# Editing a minibinder against a Gloeothece pentapeptide repeat protein

The target was a pentapeptide repeat protein from Gloeothece.

Target sequence: MNKNHLYILQKGTNIWNSWIEENPQLEIDLRGIYGLNLDLQGINLEKADLRGSYLVGAFLEGANLVGANLSGVDLKGANLNNANLTDAHLVGSNLREVNLKGALLTRAFLNGVYLNAANLDESDLRQADLRGAILEGASMTNANLREADLRRCQFEGANLEGSLLIDAILQDQGQDHLIIWENFYNNSNTVESKPEENLVAQNLSHLKTLAQNAC

Starting binder: MEIIMLDEEEYRSFLIINAFRTGMIFAQYYDYSEEETKERVEARLEDLLVDDVDEETFEKLFDEALEVLEENKDSDIDEKEEKIDKALKKIL

In silico complex, binder last:
Amino acid sequence: MNKNHLYILQKGTNIWNSWIEENPQLEIDLRGIYGLNLDLQGINLEKADLRGSYLVGAFLEGANLVGANLSGVDLKGANLNNANLTDAHLVGSNLREVNLKGALLTRAFLNGVYLNAANLDESDLRQADLRGAILEGASMTNANLREADLRRCQFEGANLEGSLLIDAILQDQGQDHLIIWENFYNNSNTVESKPEENLVAQNLSHLKTLAQNAC
Amino acid sequence: MEIIMLDEEEYRSFLIINAFRTGMIFAQYYDYSEEETKERVEARLEDLLVDDVDEETFEKLFDEALEVLEENKDSDIDEKEEKIDKALKKIL
């Protein structure tokens, strides 16, 4: 834990971002920081170590968190709208009620995270590791879940309308390449009255069945 | 903006409590056995790079957290978390 990094962070995001640009090789150590409703909008925390930090209600809209270590962070209710979390480590974090709309979560490590009632609409979750994540009541409309690992996820009440699930992993079957309820959905390609409602209901019901059976 | 940094002992305690809180509430949600619950908490400790919790301390924390969760089975997650945190802080 580095007190100098904390002192610079306390000077605000503009000073912080300028300092990061001048010190691109610096390893940022912000482990165990504690703050409520922090204004961190647009902050550059690329590859920063934030493990065990308390960031409930933080404003992180548009933040750069690429490759950041957020394992064990409490982010309940934070605003991460359009944040870049590509390659971020979020294992064991509390993401309940977070706003991740439009966020980039490509290859993020989300094993065993709480995402209850989170907003993941329009997010990019390609190749994300979501094993054992709790997505109860989450909104994931138009999310890109291609190649995501969804084994042992809980989707009760989740909204997956318009999401892409091609090559997503839904069950343990040796070679982790299964199953594509999105391919089932797309291959059904029947145009009917109100097809979107029927296809969404079928997709959600099928995903719930697979998630339950994978337990 | 007001930001605090935990000292080393507070940070270690925060990570340990996080592992038990998140692992045990998750296991209760999925109705895991006691053995499976312990394995999940141990895995979270490893993910947080906490490697200095001896077996006696682990069992004490586990039994306390399990008792809290059983007494508060019908409570919401926030209440369960608060009560686990308070109980485990007394041990740590």
């Amino acid at each position: 834990m580095n007190k100098n990094h904390l002192y610079i962070l306390q000077k605000g995001t503009n000073i912080w971002n300028s300092w990061i640009e001048e010190n691109p090789q610096l390893e940022i150590d912000l482990r165990g920081i504690y703050g409520l409703n922090l204004d961190l909008q647009g902050i550059n925390l690329e590859k920063a170590d934030l493990r065990g930090s308390y960031l409930v209600g933080a404003f992180l809209e548009g933040a750069n968190l690429v490759g950041a270590n957020l394992s064990g962070v409490d982010l309940k209710g934070a605003n991460l709208n359009n944040a870049n979390l590509t390659d971020a480590h979020l294992v064991g974090s509390n993401l309940r009620e977070v706003n991740l709309k439009g966020a980039l979560l490509t290859r993020a490590f989300l094993n065993g995270v709480y995402l209850n009632a989170a907003n993941l609409d329009e997010s990019d979750l390609r190749q994300a590791d979501l094993r054992g994540a709790i997505l109860e009541g989450a909104s994931m409309t138009n999310a890109n879940l291609r190649e995501a690992d969804l084994r042992r996820c809980q989707f009760e009440g989740a909204n997956l309308e318009g999401s892409l699930l091609i090559d997503a992993i839904l069950q343990d079957q040796g070679q982790d390449h299964l199953i594509i309820w999105e391919n089932f959905y797309n291959n059904s390609n029947t145009v009917e009255s109100k097809p979107e409602e029927n296809l969404v209901a079928q997709n959600l019901s099928h995903l719930k069945t697979l998630a339950q059976n994978a337990c | 903006m007001e930001i605090i940094m935990l000292d080393e002992e507070e940070y270690r305690s925060f990570l340990i409590i996080n592992a038990f809180r998140t692992g045990m509430i998750f296991a209760q949600y999925y109705d895991y056995s006691e053995e499976e619950t312990k394995e999940r908490v141990e895995a979270r400790l490893e993910d947080l790079l906490v490697d200095d919790v001896d077996e006696e301390t682990f069992e004490k924390l586990f039994d306390e957290a399990l008792e809290v969760l059983e007494e508060n089975k019908d409570s919401d997650i926030d209440e369960k978390e608060e009560k686990i945190d308070k109980a485990l802080k007394k041990i740590l």

All structures and outcomes here were computed by a model, and none was measured experimentally.

## Step 1: M5F + T22I

Binder Met5 lay in the N-terminal loop and Thr22 in helix 1. The starting design, the first baseline, could not be placed reliably, so neither had known partners. With both edits, predicted binding was reduced. The placement stayed uncertain, leaving no contacts to explain why.

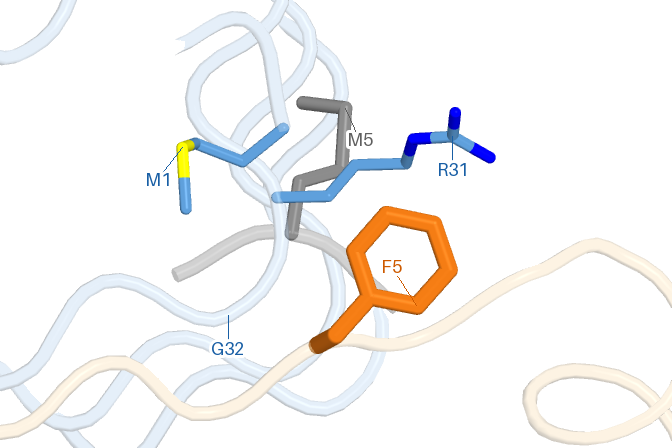
M5F near target Met1, Arg31 and Gly32, with the old binder overlaid on the new pose, the old side chain gray, the new one orange and target residues blue. Each close-up shows one of several predicted models, with close polar atoms joined by dashes; the text counts only contacts that most of the models share.

## Step 2: Y30H + I77L

Binder Tyr30 (helix 1) and Ile77 (helix 4) likewise had no assignable contacts. The edited design was predicted to bind better and became the baseline. It docked in a defined position, with His30 against target Gly132 and hydrogen-bonded to the Arg152 backbone, and Leu77 against target Arg96. Either edit could have helped settle it.

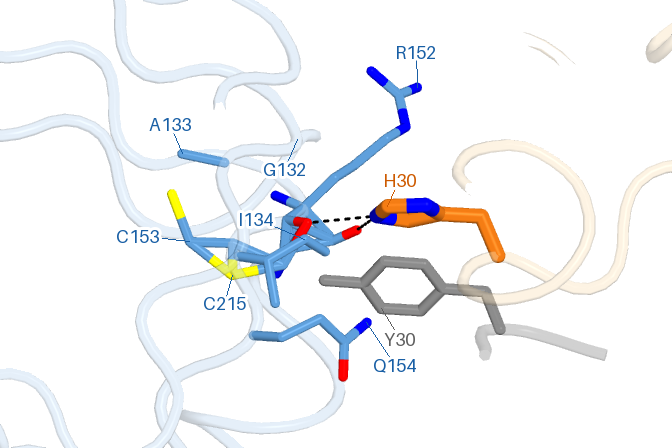
Y30H with target Gly132, Ile134, Arg152 and Gln154.

## Step 3: M5Q + R40K + L77V

Binder Met5 lay against target Met1, Asn2, Lys3 and Leu6, Arg40 (helix 2) grazed target Asn111 and Gly112, and Leu77 met target Arg96. Predicted affinity fell, and the baseline stayed. Gln5 bonded to the target's Arg31 backbone but lost Asn2 and Lys3. Lys40 found no lasting partner, while Val77 still reached target Arg96. Poorer packing at position 5 may have contributed.

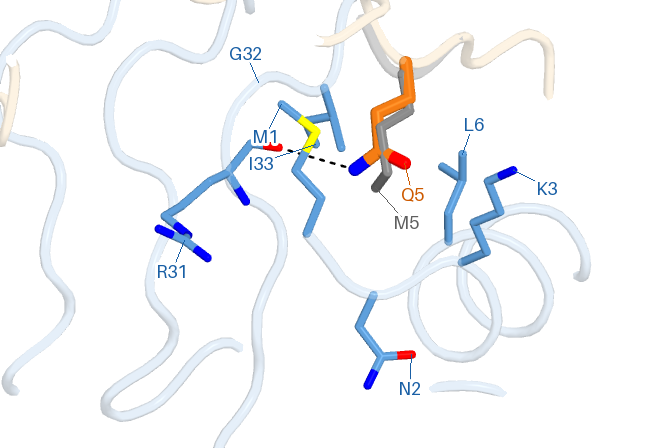
M5Q with target Met1, Asn2, Lys3, Leu6 and Arg31.

## Step 4: I3F + D47W + D78Q

Binder Ile3, in the N-terminal loop, nestled among target Leu6, Leu9, Ile33 and Leu38. Asp47 (helix 2) touched target Val91, and Asp78 (helix 4) formed salt bridges with target Lys76 and Arg96. The variant was far less likely to bind, by the model, and was discarded. It had no reliable placement, perhaps because of crowding by the aromatic rings or the missing charge at 78.

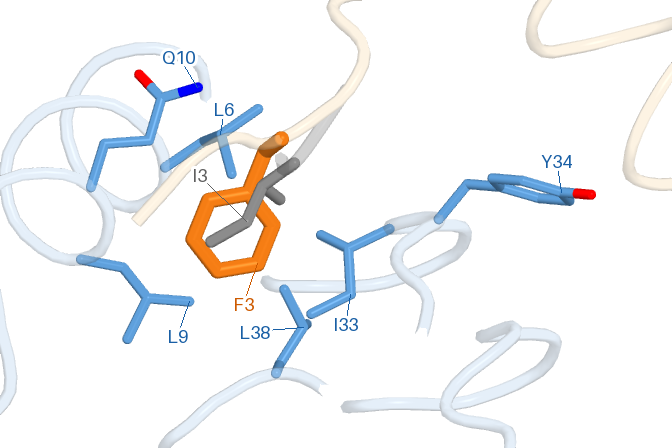
I3F with target Leu6, Leu9, Ile33 and Leu38.

## Step 5: A43G

Binder Ala43, in helix 2, made no lasting contact with the target. Predicted binding was essentially unchanged, so alanine stayed. Gly43 made none either, which probably explains why the methyl group was not missed.

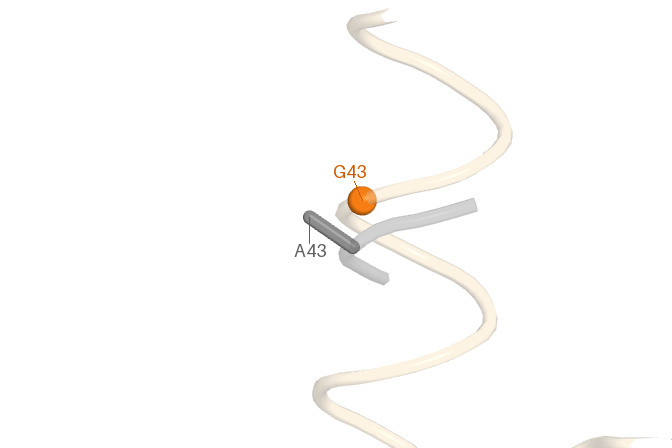
A43G, with no target residue close enough to be drawn.

## Step 6: F14P + R44Q + L48G

Binder Phe14 (helix 1) rested on target Gly52, while Arg44 and Leu48 (helix 2) met target Gly92 and Ser71, respectively. Predicted affinity fell sharply, and the baseline held. The model could no longer position the binder. Proline and glycine both tend to destabilize helices, so damage to the fold may have added to the loss of packing.

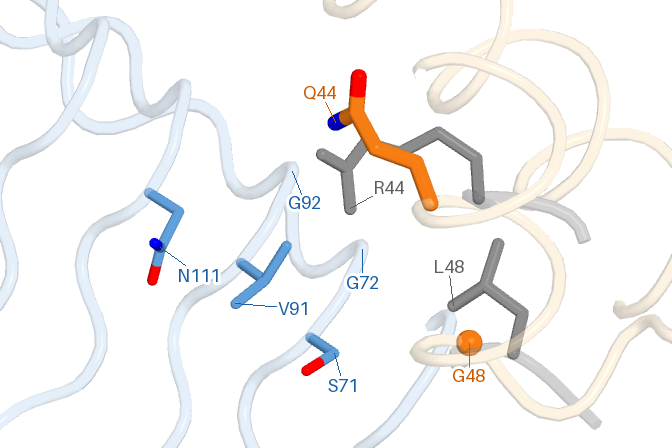
R44Q and L48G with target Ser71, Gly72, Val91 and Gly92.

## Step 7: M5R + D47E + E81I

Binder Met5 covered the target's N-terminus, Asp47 touched target Val91, and Glu81 (helix 4) formed a salt bridge with target Arg96. This combination was predicted to bind worse and was dropped. Arg5 bonded to the target's Asn2 backbone but lost Lys3, and Glu47 only brushed target Val91. Ile81 lay against target Arg96 without pairing with its charge. Several helix 1 contacts also shifted, so the cause was unclear.

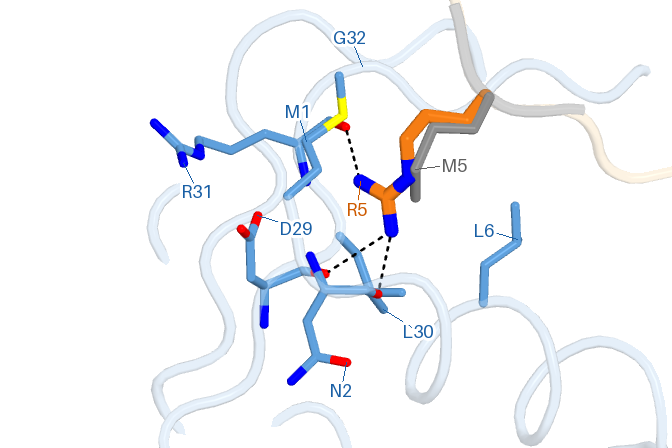
M5R with target Met1, Asn2 and Leu6.

## Step 8: F26H

Binder Phe26, in helix 1, lay over target Gly112 and Gly132, with its backbone hydrogen-bonded to target Tyr114. Predicted binding was improved, and His26 joined the baseline. It kept those contacts, reached target Ile134 and hydrogen-bonded to the Gly132 backbone. Glycines leave the main chain exposed, and histidine probably suited them because it is flat like phenylalanine but can also make hydrogen bonds.

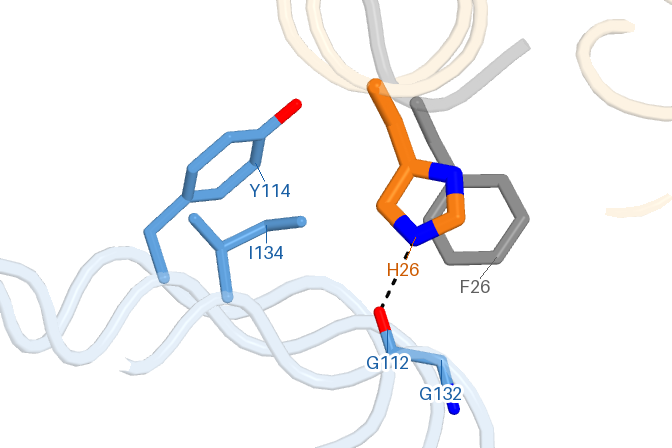
F26H with target Gly112, Tyr114, Gly132 and Ile134.

## Step 9: Y11L

Binder Tyr11, in helix 1, spanned target Met1, Arg31, Gly32, Arg51 and Gly52 and hydrogen-bonded to the Arg51 backbone. By the model, the leucine variant was less likely to bind, so tyrosine remained. Leu11 kept only target Met1 and Arg31. Lacking a flat ring and a polar group, it apparently could neither cover the glycines nor bond to the backbone.

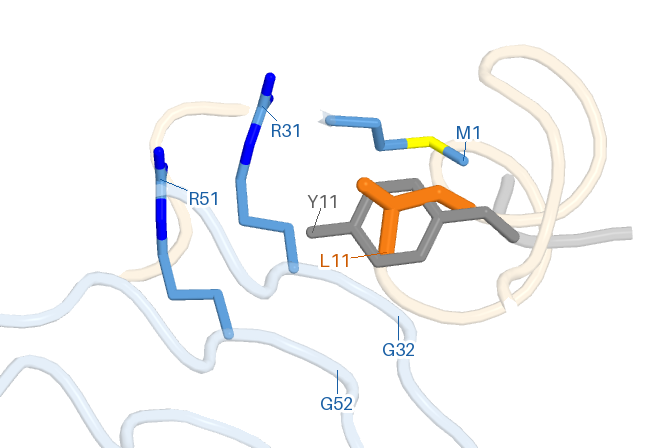
Y11L with target Met1, Arg31, Gly32, Arg51 and Gly52.

## Step 10: M5R

Binder Met5, still against target Met1, Asn2, Lys3 and Leu6, was this time replaced alone. Predicted affinity fell, and methionine stayed. Arg5 again bonded to the target's Asn2 backbone and lost Lys3, while binder Leu6 lost its packing with target Tyr34. As with glutamine, the new hydrogen bond seemed a poor trade for methionine's flexible, nonpolar fit.

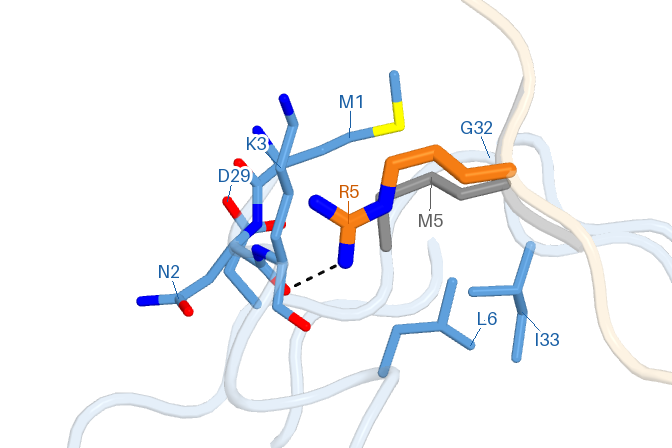
M5R with target Met1, Asn2, Lys3 and Leu6.

## Step 11: L6I + Y29R + D47S

Binder Leu6, in the N-terminal loop, paired its backbone with target Gly32 and touched Tyr34. Tyr29 (helix 1) lay on target Ile134 and hydrogen-bonded to Asn116 and Glu136, while Asp47 skimmed target Arg51 and Val91. The design was predicted to bind much worse and was set aside. No dependable pose remained. Losing Tyr29's ring and hydroxyl was a plausible cause, though branching at 6 could also have disturbed the backbone pairing.

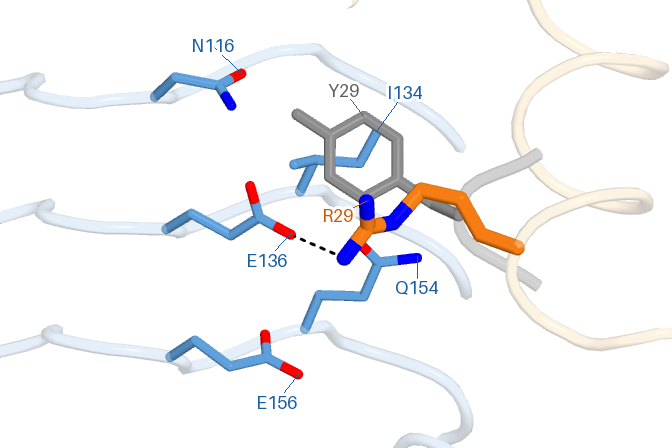
Y29R with target Asn116, Ile134 and Glu136.

## Step 12: I4Y + R44L + D47E

Binder Ile4, in the N-terminal loop, touched target Tyr34 and paired backbones with it. Arg44 hydrogen-bonded to the target's Gly112 backbone, and Asp47 lay lightly against target Arg51 and Val91. Predicted affinity rose, and all three edits were carried forward. Tyr4 preserved both interactions, Leu44 merely grazed target Val91 and Gly92, and Glu47 met target Val91 and hydrogen-bonded to Ser71. Glutamate's longer reach may have helped, but it had made no such bond in step 7.

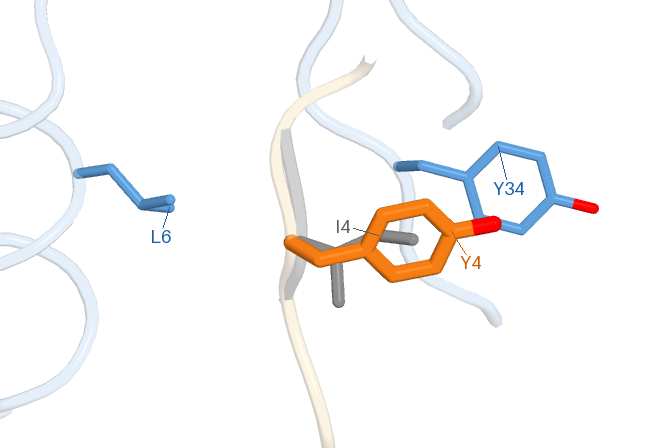
I4Y with target Leu6 and Tyr34.

## Step 13: N18V + T22Y + E47Q

Binder Asn18 (helix 1) hydrogen-bonded to the target's Gly72 backbone, Thr22 lay against target Gly92 and Tyr114, and Glu47 engaged target Ser71 and Val91. Predicted binding was reduced, leaving the baseline in place. Tyr22 added a hydrogen bond to target Asn94, but Val18 and Gln47 lost their predecessors' bonds, and binder His30 left target Gly132. These losses probably outweighed the gain.

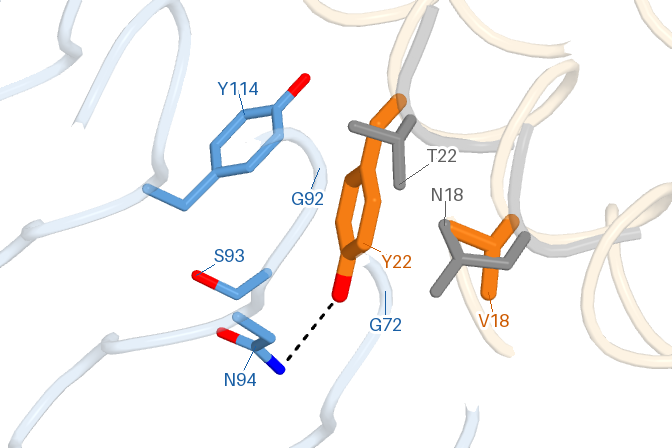
T22Y and N18V with target Gly72, Gly92, Asn94 and Tyr114.

## Step 14: I3V + E47I + L48M

Binder Ile3 occupied the hydrophobic patch around target Leu9 and Ile33, Glu47 met target Ser71 and Val91, and Leu48 also touched that serine. The model found binding about as likely as before, and the edits were not kept. Val3 retained Ile3's partners. Ile47 lost target Ser71 but bonded through its backbone to Arg51, and Met48 spread onto target Arg51 and Gly72. Gains and losses may have balanced.

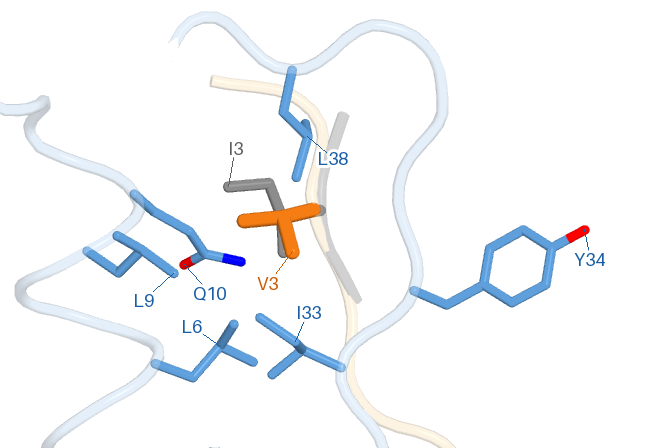
I3V with target Leu6, Leu9, Ile33 and Leu38.

## Step 15: D7S + Y11H

Binder Asp7, in the N-terminal loop, just reached target Met1, while Tyr11 covered target Gly32, Gly52 and their neighbors. Predicted affinity hardly moved, so the baseline stood. Ser7 remained marginal. Unlike leucine, His11 preserved the glycine contacts and the bond to the target's Arg51 backbone, suggesting that a polar ring was what this site needed.

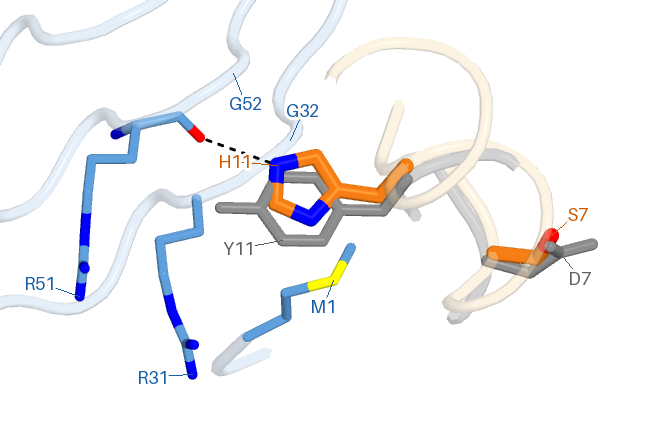
Y11H and D7S with target Met1, Arg31, Gly32, Arg51 and Gly52.

## Step 16: L49G + E81F + K89E

Binder Leu49, in the loop after helix 2, touched target Arg51, Glu81 paired with target Arg96, and Lys89 (helix 4) had no steady partner. The result was more likely to bind, by the model, and became the baseline. Phe81 lay across target Asn94, Arg96 and Tyr114, whereas Gly49 made little contact and Glu89 none that lasted. Aromatic packing may have more than replaced the salt bridge, although no edit was tested alone.

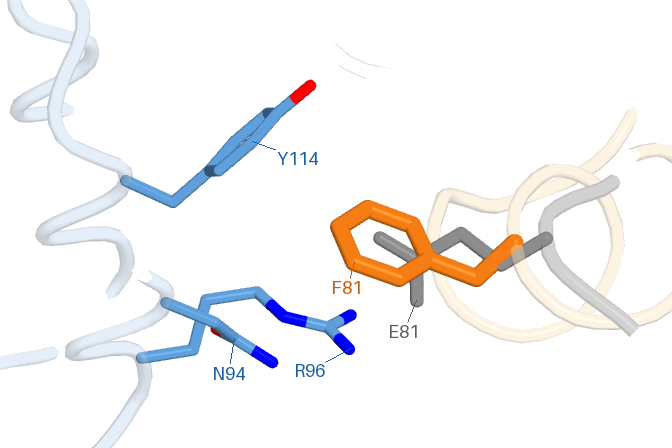
E81F with target Asn94, Arg96 and Tyr114.

## Step 17: E47P + F81S

Binder Glu47 rested against target Val91, and Phe81 against target Asn94, Arg96 and Tyr114. The pair was predicted to bind worse and was not adopted. Ser81 had no lasting contact, and Pro47 only skimmed target Arg51, Ser71 and Val91. Either losing the ring or straining helix 2 with proline could explain the drop.

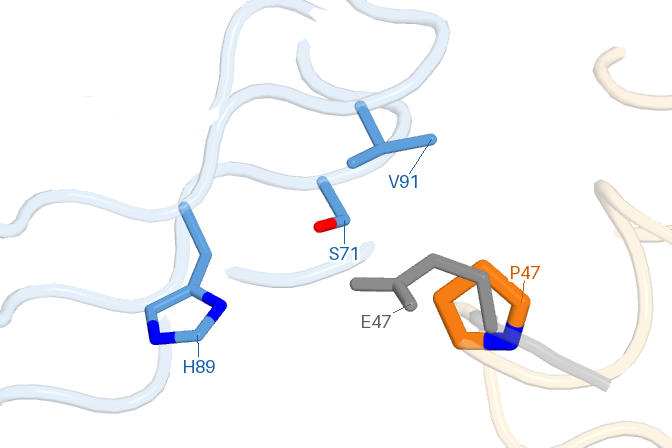
E47P with target Ser71, His89 and Val91.

## The final design

The best design came from step 16 and carried I4Y + F26H + Y30H + R44L + D47E + L49G + I77L + E81F + K89E. It had a confidently modelled interface and was predicted to bind far better than the start.

Final binder: MEIYMLDEEEYRSFLIINAFRTGMIHAQYHDYSEEETKERVEALLEELGVDDVDEETFEKLFDEALEVLEENKDSDLDEKFEKIDKALEKIL

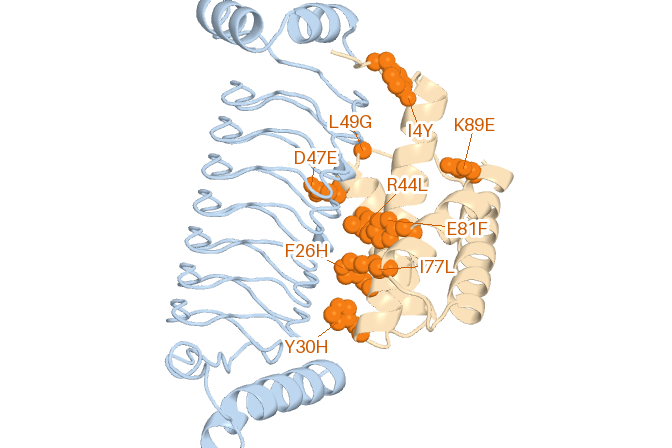
The whole final complex, with the target pale blue, the binder pale orange and side chains that differ from the start as orange spheres.

## What the predictions favored

In the binder's N-terminal loop, the predictions favored an aliphatic residue at 3 for the patch around target Leu9 and Ile33, and methionine at 5 against the target's N-terminus. Tyr4 and Leu6 paired backbones with target Tyr34 and Gly32.

Along helix 1, they favored polar rings: tyrosine or histidine at 11 over target Gly32 and Gly52, and histidine at 26 near target Gly112 and Ile134. With less direct evidence, they also supported Tyr29 at target Glu136 and His30 at target Arg152 and Gln154.

On helix 4, the favored design surrounded target Arg96 with an aliphatic Leu77, an acidic Asp78 that also paired with target Lys76, and an aromatic Phe81. Helix 2 contributed Glu47 and Leu48 at target Val91 and Ser71, with no clear side-chain requirement.

The clearest edits to avoid were leucine at 11 and arginine at 5, each of which reduced predicted binding alone. Proline in the contacting helices, bulky rings at 3 and 47, loss of the charge at 78, and loss of the ring at 29 or 81 were also disfavored, but only in combination with other edits.